Scientist: A lysine at the tip of a hairpin marks this site on the glycine cleavage system H protein from Piscirickettsiaceae. In H proteins, that lysine carries the lipoyl cofactor.

The target sequence is: MEPNPDHLRYAPTHEWVSEDDSELTVGITEFAQDQLGDVVYVSLPQPGAQFAAGDVCMFVESVKSASDIHMPVSGTILAVNTELEDSPELINQDAFGDGWIFKVAPDDDASLESLMDSFGYDASLDE

The starting design, a 65-residue minibinder, is: SLEAFLEFAREYLAQAESEEEFAEAFREILRLFKALGFSGEDKPILIRFIQRLFAERFLGGRPHV

Backbone model:
């Protein structure tokens, strides 16, 4: 099982966030994809849509269930990973890389302070 | 019709020999469903139908239990 990268931030609802310049990239963790099972469909958000931190912004269907994905910080959807339309299994195969889901322009003073580092997230999973 | 498509899906999924093959077939069925122009209102029906088939076959769904 792939370790949780140290350079990412994590939500308690199992979203990861990568900050690159002024844009955030969001996906779900290795733990989340393992719990979800084989992903078959994603309902991607629309570029330009605005969400508050904690809002449900999309959902994922697996072979066995659906799961909501939450906006990790308040902001606007910049882009989505259109590869997931034909290859949703990328979420399972490379959750932290090619399985990225959407990019966010955070609101002016949106804070990543509510998100955990890898050590806090690992502790929250609790063996 | 939706009913005919569900029966096609059942037959197609029966060919899958593993969970991985089932998941890929599921994805193929969804792509075909969209390509054939079925209503988006019917998509949840299709997904729940196939998820039930998966549960019956792989998750302790029982042929007899």
């Amino acid at each position: 099982m792939e370790p949780n990268p140290d350079h990412l931030r994590y939500a308690p609802t199992h979203e990861w966030v990568s900050e690159d310049d002024s844009e955030l990239t969001v996906g779900i963790t290795e733990f989340a994809q393992d719990q979800l099972g084989d992903v078959v469909y994603v309902s991607l958000p629309q570029p330009g849509a605005q969400f508050a931190a904690g809002d449900v912004c999309m959902f994922v269907e697996s072979v066995k269930s659906a799961s909501d994905i939450h906006m990790p910080v308040s902001g606007t959807i910049l882009a989505v990973n259109t590869e997931l339309e034909d290859s949703p299994e990328l979420i399972n195969q490379d959750a932290f890389g090619d399985g990225w889901i959407f990019k966010v322009a955070p609101d002016d003073d949106a804070s990543l302070e509510s998100l955990m580092d890898s050590f806090g997230y690992d502790a929250s999973l609790d063996e | 019709s939706l009913e005919a498509f569900l029966e096609f899906a059942r037959e197609y999924l029966a060919q899958a020999e593993s969970e991985e093959e089932f998941a890929e077939a599921f994805r193929e069925i969804l792509r075909l469903f969209k390509a054939l122009g079925f209503s988006g209102e019917d998509k949840p029906i299709l997904i729940r139908f196939i998820q039930r088939l998966f549960a019956e076959r792989f998750l302790g769904g029982r042929p007899h239990v």

How do the two meet?

Colleague: Every structure and outcome here is computed, not measured. The lysine is target K64, and the binder's third helix lies against it and nearby V63, E61 and Y41. The second helix covers target V40 and reaches the acidic D38, D86 and E89.

Scientist: What does F33L, in the binder's second helix, do?

Colleague: The modelled interface improves, and this candidate becomes the running best. Neither phenylalanine nor leucine has a steady contact with the target, so contacts don't explain the gain. Perhaps the smaller side chain lets the binder's helices settle differently.

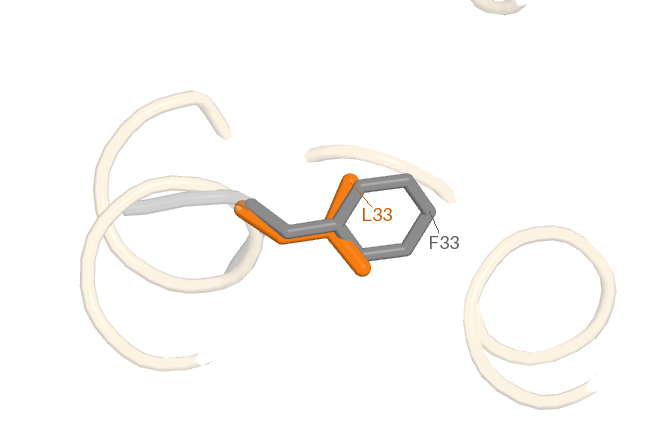
Binder change F33L, with the old side chain gray and the new one orange; target residues, blue in close-ups, are too distant to appear. Each close-up shows one of several predicted models, with close polar atoms joined by dashes; the text goes by what most predictions agree on, which may be fewer bonds.

Scientist: What about adding R27T, Q51Y and L59M together?

Colleague: They are predicted to destabilize the complex greatly and are dropped. Binder R27 hydrogen-bonds to the backbone of target V39, lies against V40 and P88, and forms a salt bridge with E89. Binder Q51 hydrogen-bonds to target E61 and the S62 backbone, while binder L59, in a loop, only grazes target K64. The candidate has no reliable placement on the target. Threonine is probably too short and tyrosine too bulky to keep those bonds, but their effects can't be separated.

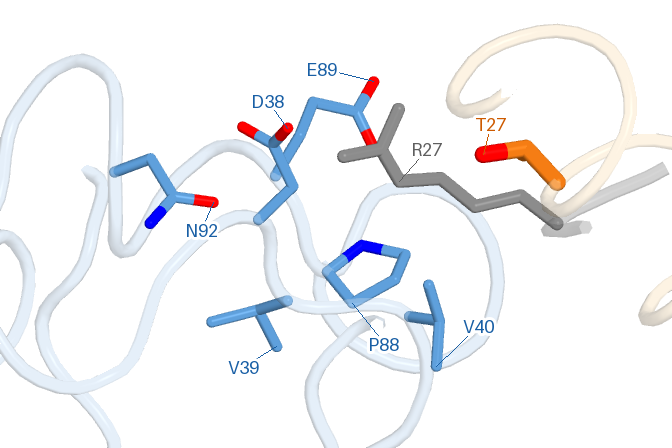
R27T, with the candidate laid onto the earlier pose, beside target D38, V39, V40, P88, E89 and N92.

Scientist: And A23D, R31L and K43Y?

Colleague: The modelled interface deteriorates sharply, so the running best stands. In it, binder A23 rests on target D38, binder R31 hydrogen-bonds to the backbone of target D86, and binder K43 leans on target Y41. No convincing arrangement emerges after the changes. Aspartate may be repelled by D38, and a leucine side chain cannot donate a hydrogen bond, though any of the three could contribute.

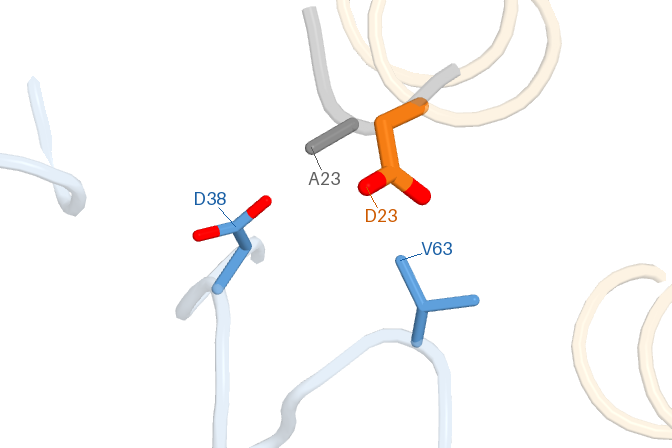
A23D beside target D38 and V63.

Scientist: How does the binder fare with F8W in the first helix and E41A in the third?

Colleague: The modelled interface is essentially unchanged, and neither is kept. These positions have no lasting contact with the target before or after, which may be why a larger ring and a lost charge make so little difference together.

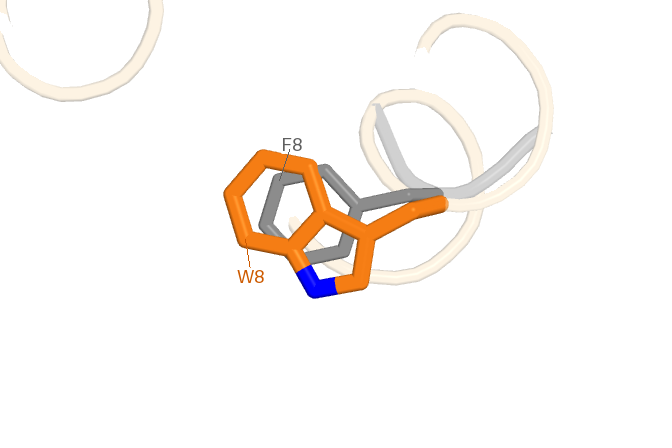
F8W, with no target residue near enough to show.

Scientist: What happens with E20L and R31K, both in the second helix?

Colleague: The pair is predicted to stabilize the complex and joins F33L in the running best. Binder K31 keeps arginine's hydrogen bond to the backbone of target D86 and also nestles against that residue. Binder position 20 has no steady contact either way, but removing an acid may suit this acidic target. Elsewhere, binder L59 settles against target K64, and binder E24 no longer sits close to the like charge of target E89. Neither change can take the credit alone.

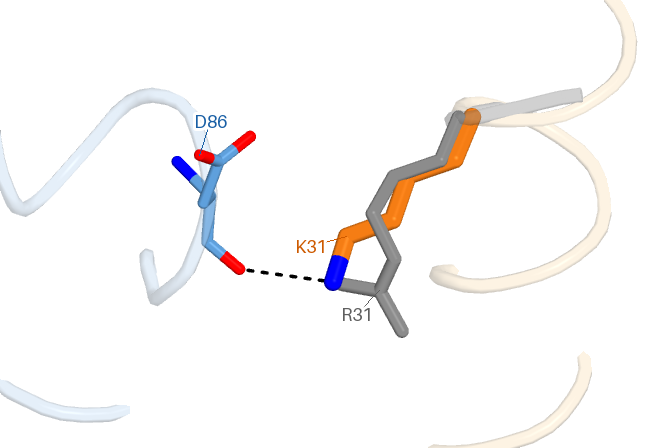
R31K beside target D86.

Scientist: What does Q51K do by itself, in the third helix?

Colleague: The modelled interface deteriorates, so glutamine stays. Binder Q51 hydrogen-bonds to target E61 and the S62 backbone. Lysine instead forms a salt bridge with E61 and bonds to the backbone of target S65, while binder L59 loses its contact with target K64. An amide can both donate and accept hydrogen bonds, whereas lysine only donates, so I infer that the added charge doesn't make up for a poorer match to the hairpin.

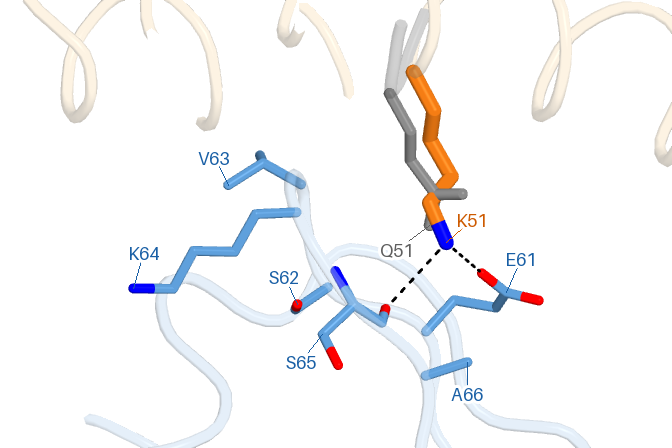
Q51K beside target residues E61 through A66.

Scientist: And if Q51K comes with A4R, in the first helix?

Colleague: That candidate is also predicted to destabilize the complex and is set aside. Binder position 4 makes no steady target contact with either side chain. The lysine again pairs with target E61 and trades the S62 backbone for that of S65. Binder I47 slips off target E61, and binder L59 off target K64. Given its result alone, Q51K is the likely cause.

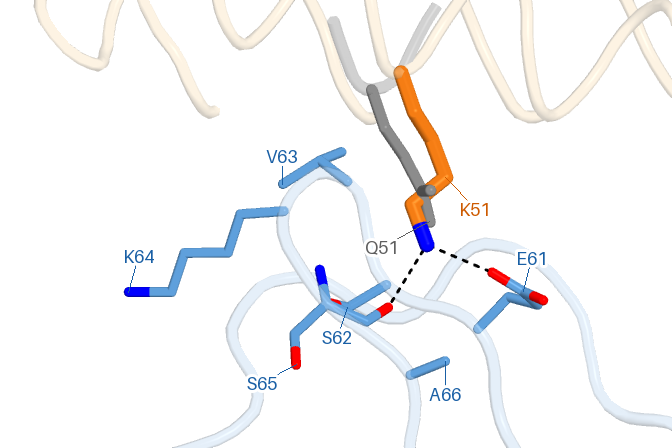
Q51K in this candidate, with target E61, S62, V63, K64, S65 and A66.

Scientist: What comes of E19L, R27S and L30Y, all in the second helix?

Colleague: The modelled interface deteriorates severely, and none is carried forward. Binder E19 only brushes target D38, but binder R27 ties the target's V39 backbone to E89, and binder L30 covers target V40. The candidate can't be placed with confidence, so its contacts are unknown. Serine lacks arginine's reach and charge, and tyrosine may crowd V40; either is a plausible cause.

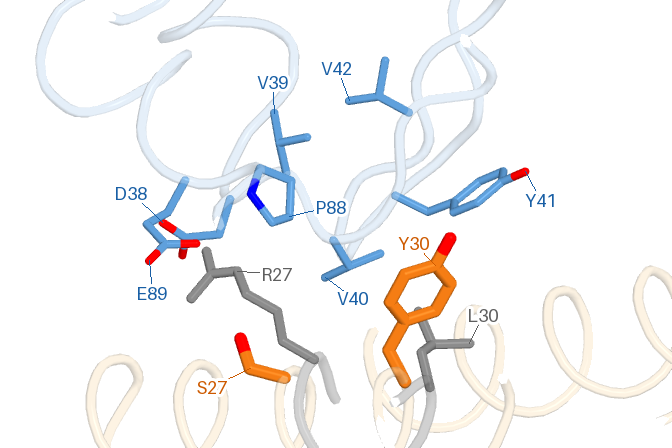
R27S and L30Y, with the candidate laid onto the earlier pose, near target D38 through V42, P88 and E89.

Scientist: How about L20K, K43R and H64N?

Colleague: Together they improve the modelled interface, and all three enter the running best. Beforehand, binder K43 in the third helix simply rests against target Y41; arginine keeps that contact and adds a hydrogen bond. Its flat, donor-rich guanidinium group is a natural partner for tyrosine. Binder positions 20 and 64 have no steady target contacts before or after, although K20 may complement the target's overall negative charge. K43R is the visible difference, but no candidate isolates it.

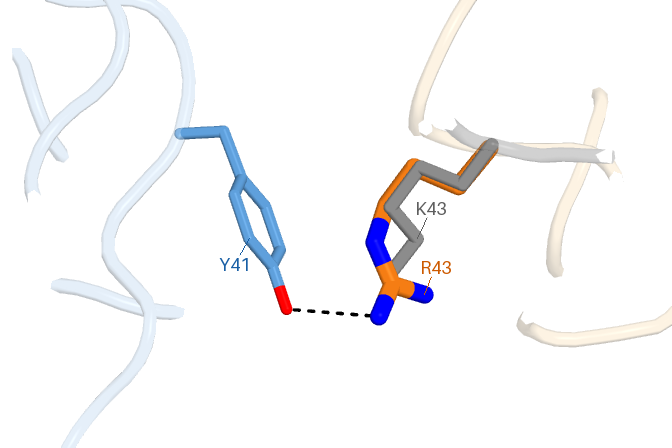
K43R beside target Y41.

Scientist: What do L30K in the second helix and F54M in the third do?

Colleague: They are predicted to destabilize the complex strongly, and both are discarded. Binder L30 sits on target V40, and binder F54 lies across target V63 and K64. With the changes, no dependable docking remains. Burying a charge against valine is probably costly, and methionine lacks the ring's broad face, but the share of each is unknown.

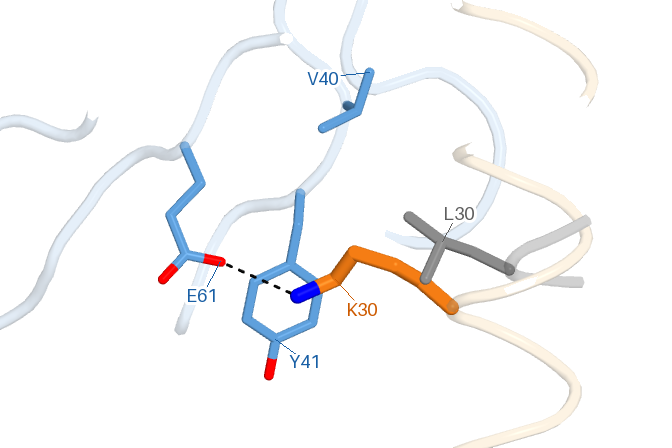
L30K near target V40, Y41 and E61.

Scientist: And F54Y alone?

Colleague: The modelled interface holds about level, so the running best keeps phenylalanine. Tyrosine covers target V63 and K64 just as phenylalanine does, although binder L59 loses touch with K64. The shared ring seems to do the work, with no evident benefit from the hydroxyl.

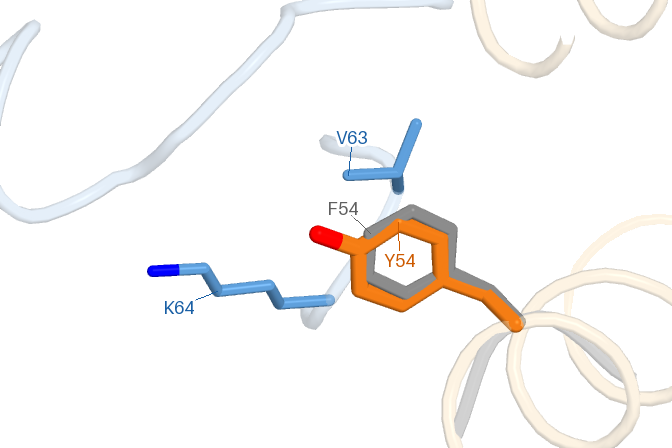
F54Y beside target V63 and K64.

Scientist: What about N64F, in the binder's tail?

Colleague: The predicted stability of the complex hardly moves, and asparagine stays. Neither side chain engages the target steadily, so the added hydrophobic ring apparently finds nothing there to cover.

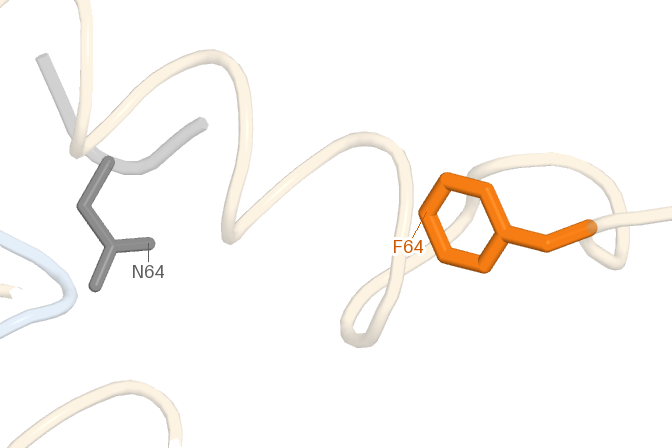
N64F, with the old binder laid onto the new pose and no target residue close enough to draw.

Scientist: How do E19Y in the second helix and V65E at the binder's end turn out?

Colleague: The modelled interface deteriorates, and the pair is left behind. Tyrosine skims target D38 much as glutamate does, and binder position 65 has no steady contact in either form. Binder L59 comes away from target K64, but that also happens with F54Y at no clear cost, so the contacts leave this result largely unexplained.

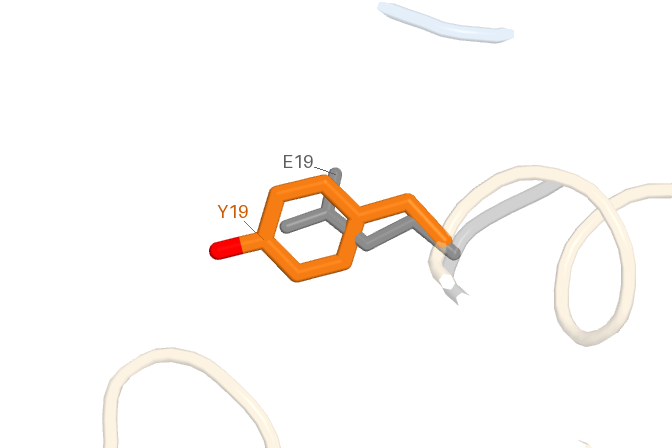
E19Y, with no target residue near enough to show.

Scientist: Back in the third helix, what does Q51L do?

Colleague: It is predicted to destabilize the complex severely, and the running best is unchanged. Binder Q51 bonds to target E61 and the S62 backbone while touching K64; with leucine, the binder finds no trustworthy position. Leucine is similar in size but nonpolar, so it probably leaves those polar groups without a partner.

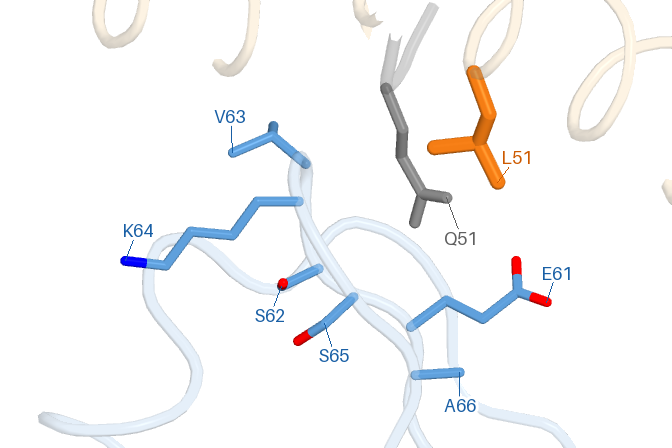
Q51L beside target residues E61 through A66.

Scientist: And Q51I?

Colleague: Again the modelled interface deteriorates greatly, and glutamine is retained. No reliable arrangement appears from which to read new contacts. Isoleucine's side chain cannot bond to target E61 or S62 either. A similar result from two differently shaped hydrocarbons suggests that the missing polar group matters more than the branching.

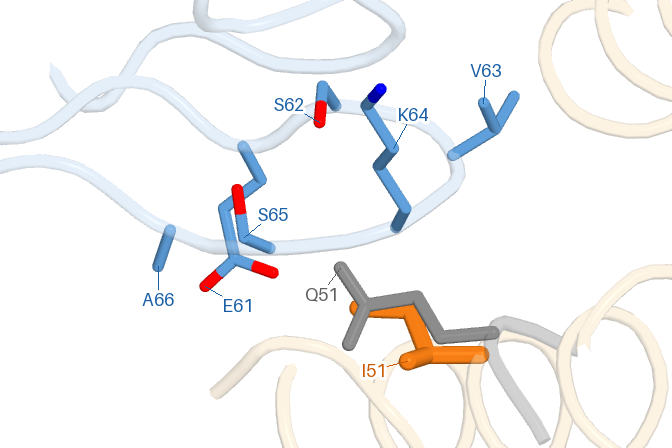
Q51I beside target residues E61 through A66.

Scientist: What about E19Y, K31R and Q51D together?

Colleague: A large destabilization of the complex is predicted, and none is adopted. In the running best, binder E19 grazes target D38, binder K31 holds target D86, and binder Q51 bonds to target E61 and S62. The candidate has no well-defined placement. I suspect Q51D most, since aspartate is shorter than glutamine and would face E61 with a like charge. Still, E19Y appears in another unfavorable candidate and K31R undoes part of an earlier gain, so the blame may be shared.

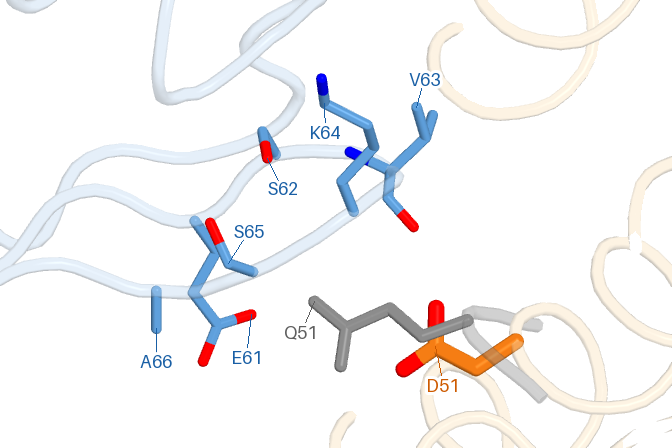
Q51D beside target residues E61 through A66.

Scientist: Which design is best overall?

Colleague: The one carrying F33L, R31K, K43R, H64N and E20K, the last reached by way of leucine. Its modelled interface is greatly improved over the start and is predicted with confidence.

Its sequence is: SLEAFLEFAREYLAQAESEKEFAEAFREILKLLKALGFSGEDRPILIRFIQRLFAERFLGGRPNV

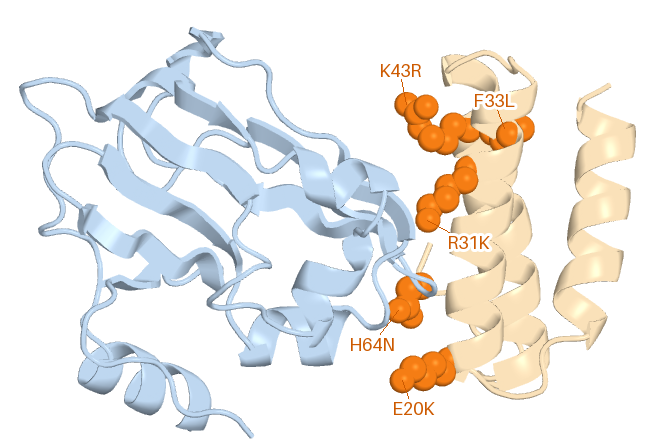
The final complex, with the target pale blue, the binder pale orange and side chains that differ from the start as orange spheres.

Scientist: So what does this target want from a binder?

Colleague: The predictions favor nonpolar cover for two target valines, surrounded by well-placed polar groups. Binder F26 and L30 cover target V40, while binder F26 and F54 meet target V63. Binder F54 and L59 lie against target K64, and tyrosine serves about as well at position 54.

The clearest preference is for glutamine at binder position 51, bonding to target E61 and the S62 backbone. Lysine is less favorable there, and leucine and isoleucine far less. Around the edge, the favored design uses basic side chains: binder R27 for target E89 and the V39 backbone, binder K31 for target D86, and binder R43 for target Y41. Support for those comes from grouped changes. Binder I47 and R48 also meet target E61, but like F26 they are never varied.

The predictions argue against losing the amide at binder position 51 and, less certainly, against shortening binder R27, putting charge or bulk at position 30, or placing an acid at position 23 opposite target D38.